The target is the plasmid replication, integration and excision activator from Nocardia.

Target sequence: MATENEYDRRKDPRYPVPFPDHFHAGLLQLGEVRPDNEYTGDPNRPGPQKRDPVTGQPVWKISVTDPGESNPRRASFEVFLLSDTEPVPPSEEIRPGVRWIELTGMTISPRIAGQGEYKYLSRTIRATGYAQPPTSPRSSGSSGQKSA

Starting minibinder sequence: SELEEHVENMEEYFEVVDKAPPDKRREEKLWVVFNYRYYERYLKAKGIFDESDPRLQEVMRRIREVIEELRREQ

The predicted pose of the binder on its target:
């Protein structure tokens, strides 16, 4: 109810984009998956975890760096993961706190950001999970791995 | 219509570019061109990228203009 009255889906178009079409040089995750919590005005007291108004799922966030991006102001950003449970990156760290990742169910949403006198263009990148490199020789193989 | 919703959003993005302070305007131009690529791909994939629509034609013209402006600024 309140979400529908406040959230305007028309202003949050979610353009599906396959991961390799956008992140040609891969994507590095810095640090851990964290819940995306409501801000309470006190950074030491996070609010409840946000839920996505479209899917109803809990929102998680990760800090990432795109090594293929030449503009340093665009190279580092947050990505939001929509998942009922805490996502677990399947890749090993290549350095403490640094790992290569790939994302599934990725969408990009252009948005207008900023407050008051100055507005600027930004984007939100969402995904539903990590691409899982299964133990089979081919990633995401067609056979439906362990759960099948 | 879904096309009209996306066109309206692009028109609003151009307003942000046009009102940007001079020292920020190049970055906003880069953002709107970057975002347009996904807009165009999506609408074409859904079969709703109607090149005869005059508002979409204006969006397309404006994007070409911004790209040219960016080239001249290098």
């Amino acid at each position: 109810m309140a979400t529908e009255n406040e959230y305007d889906r028309r202003k949050d178009p979610r353009y599906p984009v396959p991961f390799p079409d956008h992140f040609h040089a891969g994507l590095l995750q810095l640090g851990e998956v964290r819940p995306d919590n409501e801000y309470t005005g006190d950074p030491n007291r996070p609010g409840p975890q946000k839920r996505d108004p479209v899917t109803g799922q809990p929102v998680w966030k990760i800090s990432v760096t795109d090594p293929g991006e030449s503009n340093p102001r665009r190279a580092s950003f947050e990505v939001f993961l929509l998942s009922d449970t805490e996502p677990v990156p399947p890749s090993e760290e290549i350095r403490p706190g640094v790992r290569w990742i790939e994302l599934t169910g990725m969408t990009i949403s252009p948005r207008i950001a900023g407050q008051g006198e100055y507005k600027y263009l930004s984007r939100t990148i969402r995904a539903t999970g990590y691409a899982q490199p299964p133990t089979s020789p081919r990633s995401s193989g067609s056979s439906g791995q362990k759960s099948a | 219509s879904e096309l009209e919703e996306h066109v309206e959003n692009m028109e609003e993005y151009f307003e942000v570019v046009d009102k940007a302070p001079p020292d920020k305007r190049r970055e906003e131009k880069l953002w709107v061109v970057f975002n347009y690529r996904y807009y165009e791909r999506y609408l074409k994939a859904k079969g709703i990228f109607d090149e005869s629509d005059p508002r979409l034609q204006e969006v397309m013209r404006r994007i070409r203009e911004v790209i040219e402006e960016l080239r001249r600024e290098q």

All structures and changes in binding described here are computed predictions, and none has been confirmed by measurement.

## Candidate 1: N9H

Q: In the binder's first helix, N9 hydrogen-bonds to target K11 and the backbone of target R10. What does N9H do?

A: Predicted binding is weaker. Histidine keeps the backbone bond and touches target P13, but loses the bond to K11, which the new contact probably fails to repay. The starting design remains the current lead.

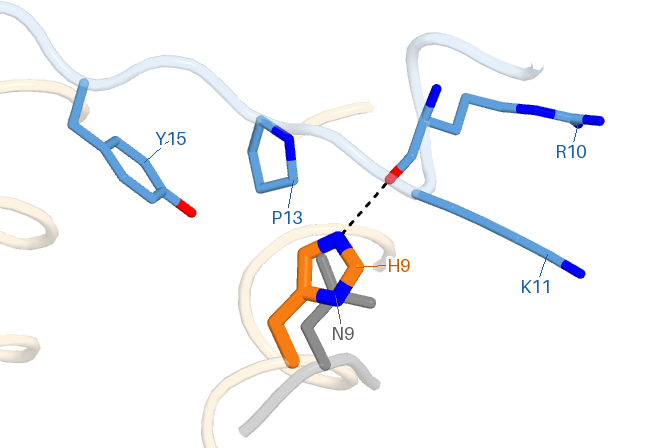
N9H beside target R10, K11, P13 and Y15, with the old side chain gray, the new one orange and target residues blue. In every panel, a dashed line is a polar contact in that particular model; the text follows the consensus of the predictions, so the two can differ.

## Candidate 2: E28L+R41K

Q: In the binder's second helix, E28 rests against target Y120 and hydrogen-bonds to the backbone of target L121, while R41 forms a salt bridge with target D21. How does E28L+R41K fare?

A: It is expected to hurt greatly and is dropped. No reliable bound arrangement emerges. A leucine side chain cannot make the hydrogen bond, a plausible cost, but either mutation could be responsible.

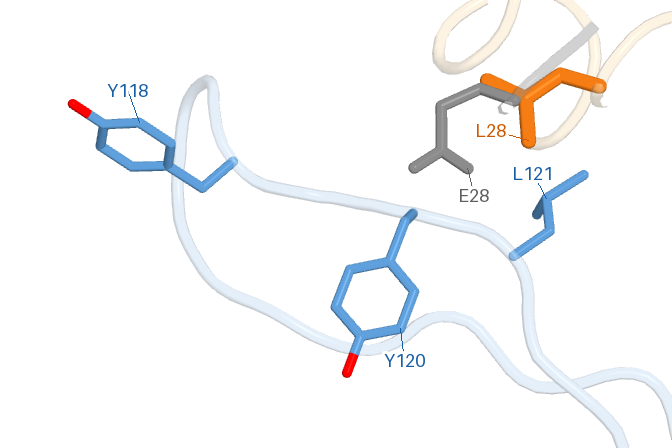
E28L near target Y118, Y120 and L121.

## Candidate 3: E28Y

Q: What if E28Y alone replaces the glutamate that meets target Y120 and the L121 backbone?

A: Predicted affinity decreases sharply, so E28 stays. Tyrosine lies against both target residues but loses the backbone bond. Nearby contacts rearrange, with binder V32 leaving target L121 and binder E27 losing its bond to target N71. Ring packing appears to be a poor substitute for this polar anchor.

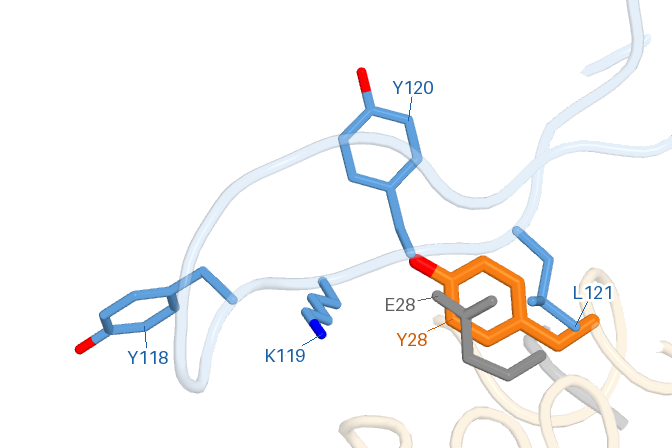
E28Y with target Y118, K119, Y120 and L121.

## Candidate 4: Y13G+Y38F

Q: Binder Y13, in helix 1, sits against target P110, I112 and L121. Binder Y38, in helix 2, touches target Y15, V17 and I108 and hydrogen-bonds to H22. What follows from Y13G+Y38F?

A: Predicted binding is much weaker, and both tyrosines stay. The binder's placement becomes uncertain. Glycine removes a large packing surface and may loosen the helix, while phenylalanine lacks the bonding hydroxyl. This candidate cannot separate the two effects.

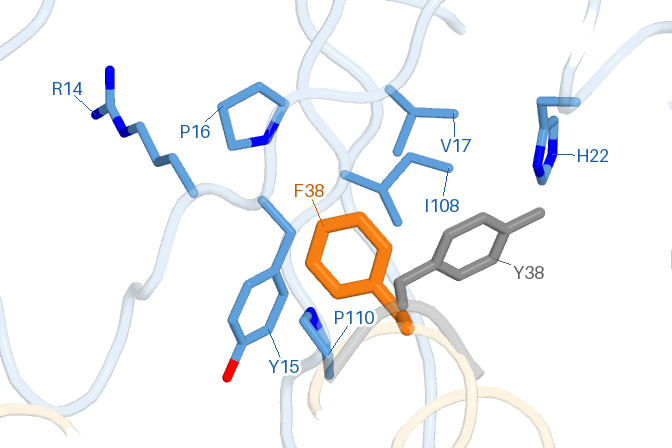
Y38F overlaid on the earlier design's pose, among target residues including Y15, V17, H22 and I108.

## Candidate 5: P21M+K24L

Q: P21, in the binder's loop, touches target Y118, and binder K24, in helix 2, lies near the like charge of target R73. Does P21M+K24L help or hurt?

A: The pair is expected to hurt badly and is set aside. The complex is too uncertain to show contacts. Losing a proline that shapes the loop may outweigh any relief from charge repulsion, though neither mutation is tested alone.

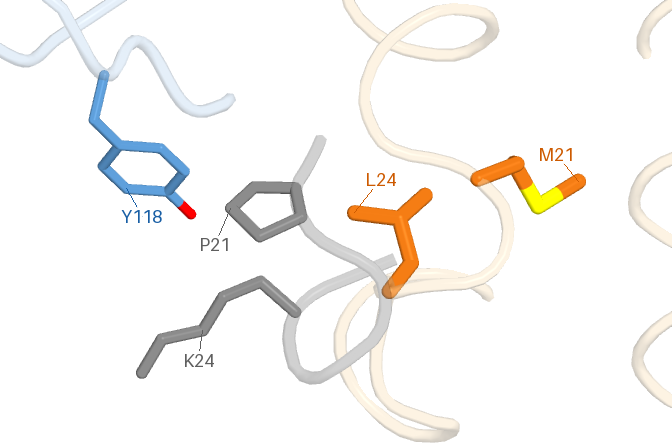
P21M+K24L overlaid on the earlier design's pose, with target Y118.

## Candidate 6: E12D+V32K

Q: Binder E12, in helix 1, forms a salt bridge with target K11, and binder V32, in helix 2, contacts target L121. What comes of E12D+V32K?

A: Predicted affinity decreases steeply, leaving the current lead unchanged. With no dependable model of the complex, the cause is open: aspartate may be too short for the bridge, and lysine may put a charge against a nonpolar surface.

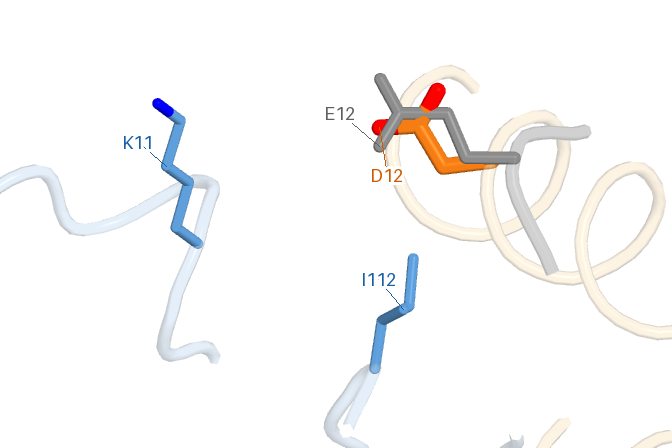
E12D beside target K11 and I112.

## Candidate 7: E27D+W31K

Q: In helix 2, binder E27 hydrogen-bonds to target N71 and touches R73, while binder W31 lies against target R74, L121 and R123. How does E27D+W31K compare?

A: Predicted binding is stronger, and this becomes the current lead. D27 forms a salt bridge with target R74. K31 keeps contact with target L121 and hydrogen-bonds to its backbone, although binder F34 leaves target H22. Together, the new polar contacts seem to suit this site better than the bulky ring and longer acid.

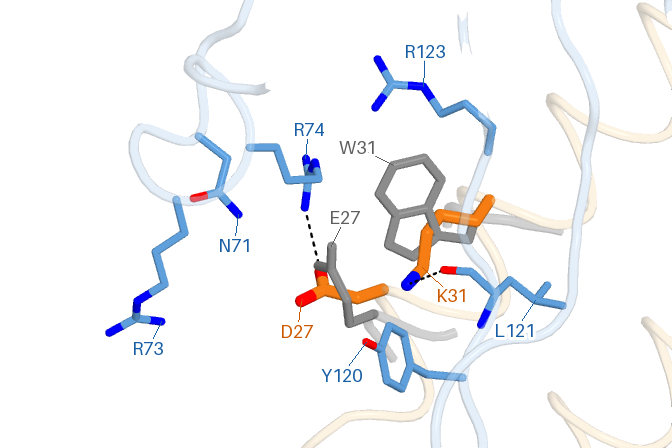
E27D+W31K among target N71, R73, R74, Y120, L121 and R123.

## Candidate 8: E5Y+Y13L

Q: In helix 1, binder E5 leans on target R10. Binder Y13 covers target P110, I112 and L121, and in the current lead also hydrogen-bonds to the P110 backbone. What does E5Y+Y13L do?

A: Predicted affinity decreases greatly, and neither mutation is kept. The binder cannot be placed reliably. As in candidate 4, losing the Y13 ring is a likely cause, but both candidates carry a second mutation.

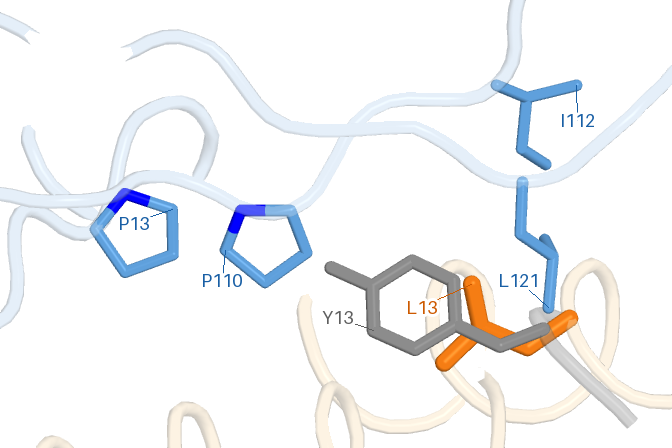
Y13L with target P13, P110, I112 and L121.

## Candidate 9: H6F+Y38P

Q: Binder H6, in helix 1, touches and hydrogen-bonds to target Y15. Binder Y38 meets target Y15, V17 and I108 and both touches and bonds to H22. What happens with H6F+Y38P?

A: It is expected to hurt severely and is discarded. The binder shifts, neither new residue holds a lasting contact, and helix 1 loses interactions with target R10 and K11. Proline probably distorts helix 2, and phenylalanine cannot replace histidine's hydrogen bond.

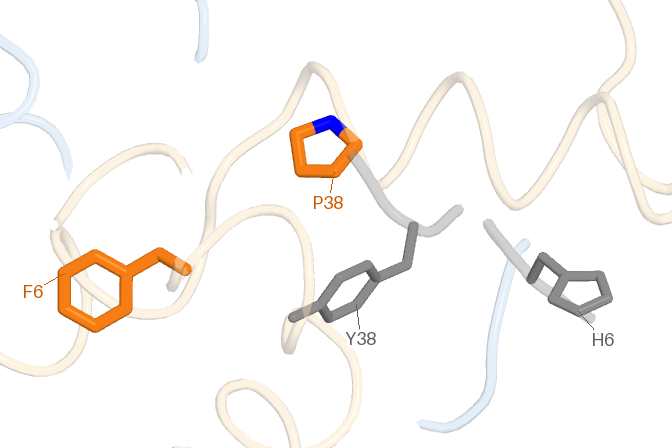
H6F+Y38P with the old binder overlaid on the new pose and no target residue close enough to draw.

## Candidate 10: E12K+V17M

Q: Binder E12 pairs with target K11, while binder V17, further along helix 1, only grazes target L121. What is the effect of E12K+V17M?

A: Predicted binding is far weaker, so the current lead stands. No trustworthy structure results. Turning a salt bridge into two facing positive charges is a likely cause, though the larger methionine may contribute.

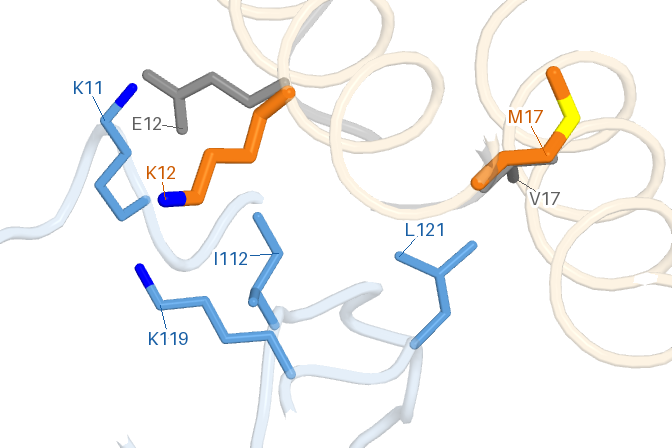
E12K+V17M overlaid on the earlier design's pose, with target K11, I112, K119 and L121.

## Candidate 11: Y38L

Q: Binder Y38 lies among target Y15, V17, H22 and I108, with a hydrogen bond to H22. How does Y38L fare?

A: Predicted affinity increases, and Y38L joins the current lead. Leucine nestles against target Y15, I108 and P110, while binder F34 gains contact with target H22 and I108. The smaller side chain may let helix 2 fit this largely nonpolar patch better, outweighing the lost bond.

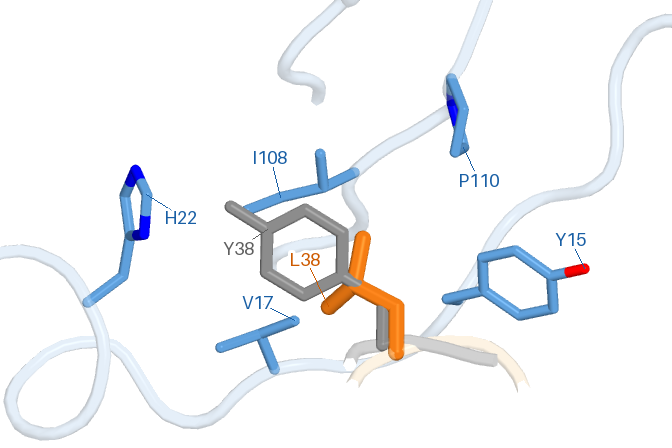
Y38L among target Y15, V17, H22, I108 and P110.

## Candidate 12: N35Y+R41S

Q: In helix 2, binder N35 touches target P110, and binder R41 touches target P18 and forms a salt bridge with D21. What does N35Y+R41S change?

A: Predicted binding is about the same, and the pair is not adopted. Y35 contacts target P110 and L121 and hydrogen-bonds to the S122 backbone. S41 has no consistent partner, and binder L38 loses target P110. The gains and losses may cancel.

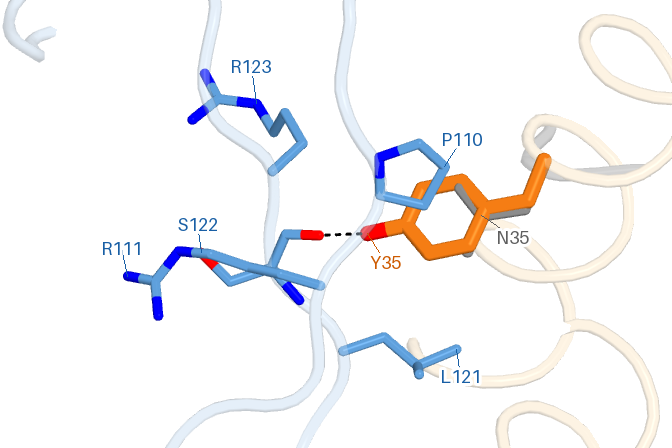
N35Y with target P110, R111, L121, S122 and R123.

## Candidate 13: D27E

Q: Binder D27 forms a salt bridge with target R74. What if D27E restores the longer acid?

A: Predicted affinity hardly moves, and D27 stays. Glutamate makes the same bridge, so charge seems to matter more than length here. This suggests that W31K supplies much of the gain in candidate 7.

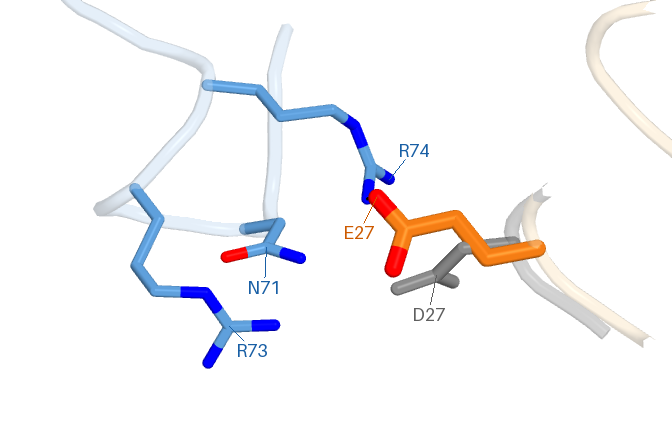
D27E near target N71, R73 and R74.

## Candidate 14: L30Q

Q: Binder L30, in helix 2, has no persistent contact with the target. What does L30Q do?

A: It is expected to make little difference and is not carried forward. Glutamine hydrogen-bonds to target R74, but that bond may be worth little more than the bonds to water it replaces.

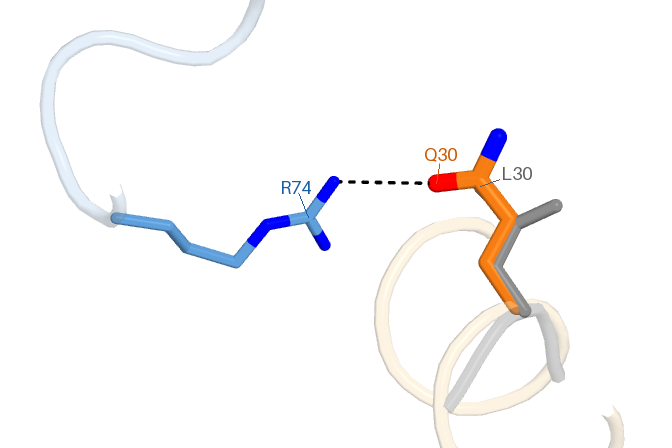
L30Q beside target R74.

## Candidate 15: E5D+Y39M

Q: Binder E5 rests on target R10, and binder Y39, in helix 2, just brushes target Y15. How does E5D+Y39M compare?

A: The pair is expected to help and gives the new current lead. D5 still touches target R10, M39 settles against target Y15, and binder E8 gains a salt bridge with target K11. Both flexible methionine packing and the added charge pair may contribute, so neither mutation earns sole credit.

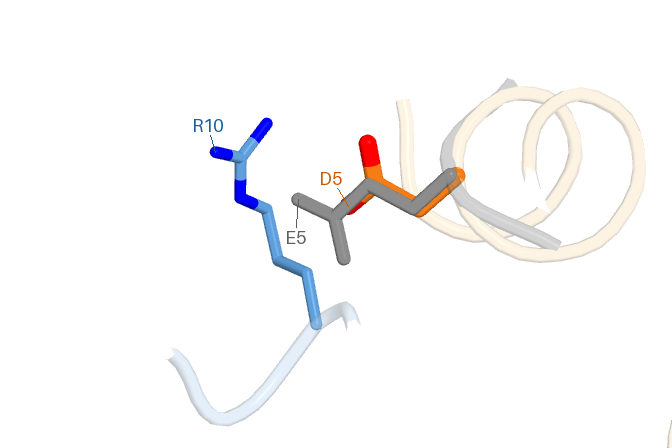
E5D beside target R10.

## Candidate 16: L38M

Q: Binder L38 contacts target Y15, I108 and P110. What follows from L38M?

A: Predicted binding is essentially unchanged, so L38 stays. Methionine keeps those contacts and also reaches target V17, but the cost of ordering a more flexible side chain may offset this.

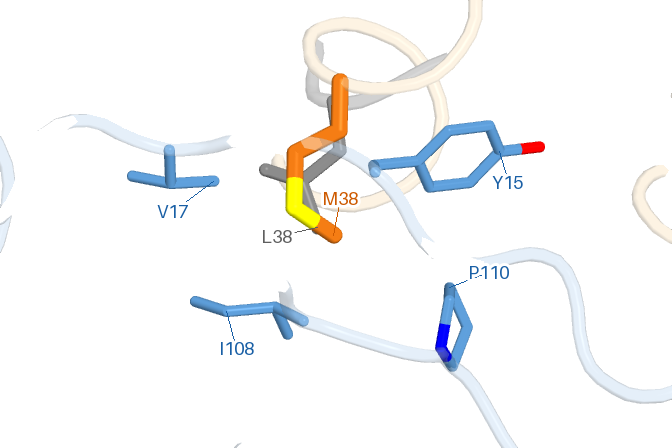
L38M among target Y15, V17, I108 and P110.

## The best design and what the target favors

Candidate 15 ranks highest, with predicted binding far stronger than that of the starting design. It carries E5D+E27D+W31K+Y38L+Y39M.

Final sequence: SELEDHVENMEEYFEVVDKAPPDKRRDEKLKVVFNYRLMERYLKAKGIFDESDPRLQEVMRRIREVIEELRREQ

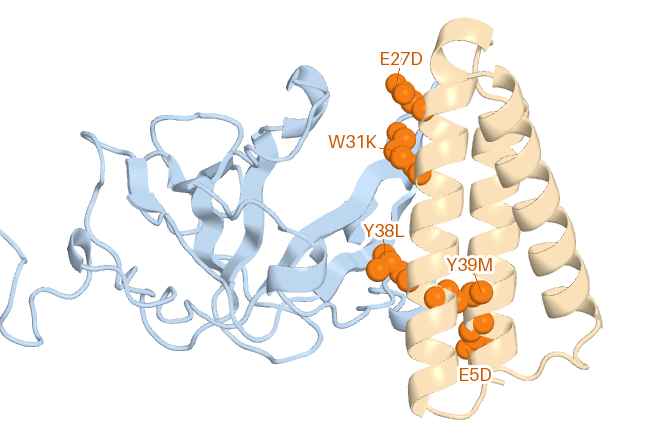
The whole final complex, with the target pale blue, the binder pale orange and side chains that differ from the start as orange spheres.

The predictions favor a binder that covers two largely nonpolar patches. Binder Y13, V16 and V32 meet the surface around target P110, I112 and L121, where an aromatic ring at binder position 13 appears useful. Binder F34, L38, M39 and Y42 cover the region around target Y15 and I108, with leucine or methionine preferred at position 38.

Around these patches, the predictions favor matched polar partners. Binder E28 and K31 hydrogen-bond to the backbone of target L121, binder N9 to target R10 and K11, and binder H6 to target Y15. Acids at binder positions 8 and 12 pair with target K11, and either acid at 27 pairs with target R74.

The predictions disfavor tyrosine at binder position 28 and histidine at 9. Less certainly, because the mutations come in pairs, they argue against lysine at 12 or 32, leucine at 28, a smaller residue at 13, proline at 38 and loss of the loop proline at 21. An added contact alone does not guarantee stronger predicted binding.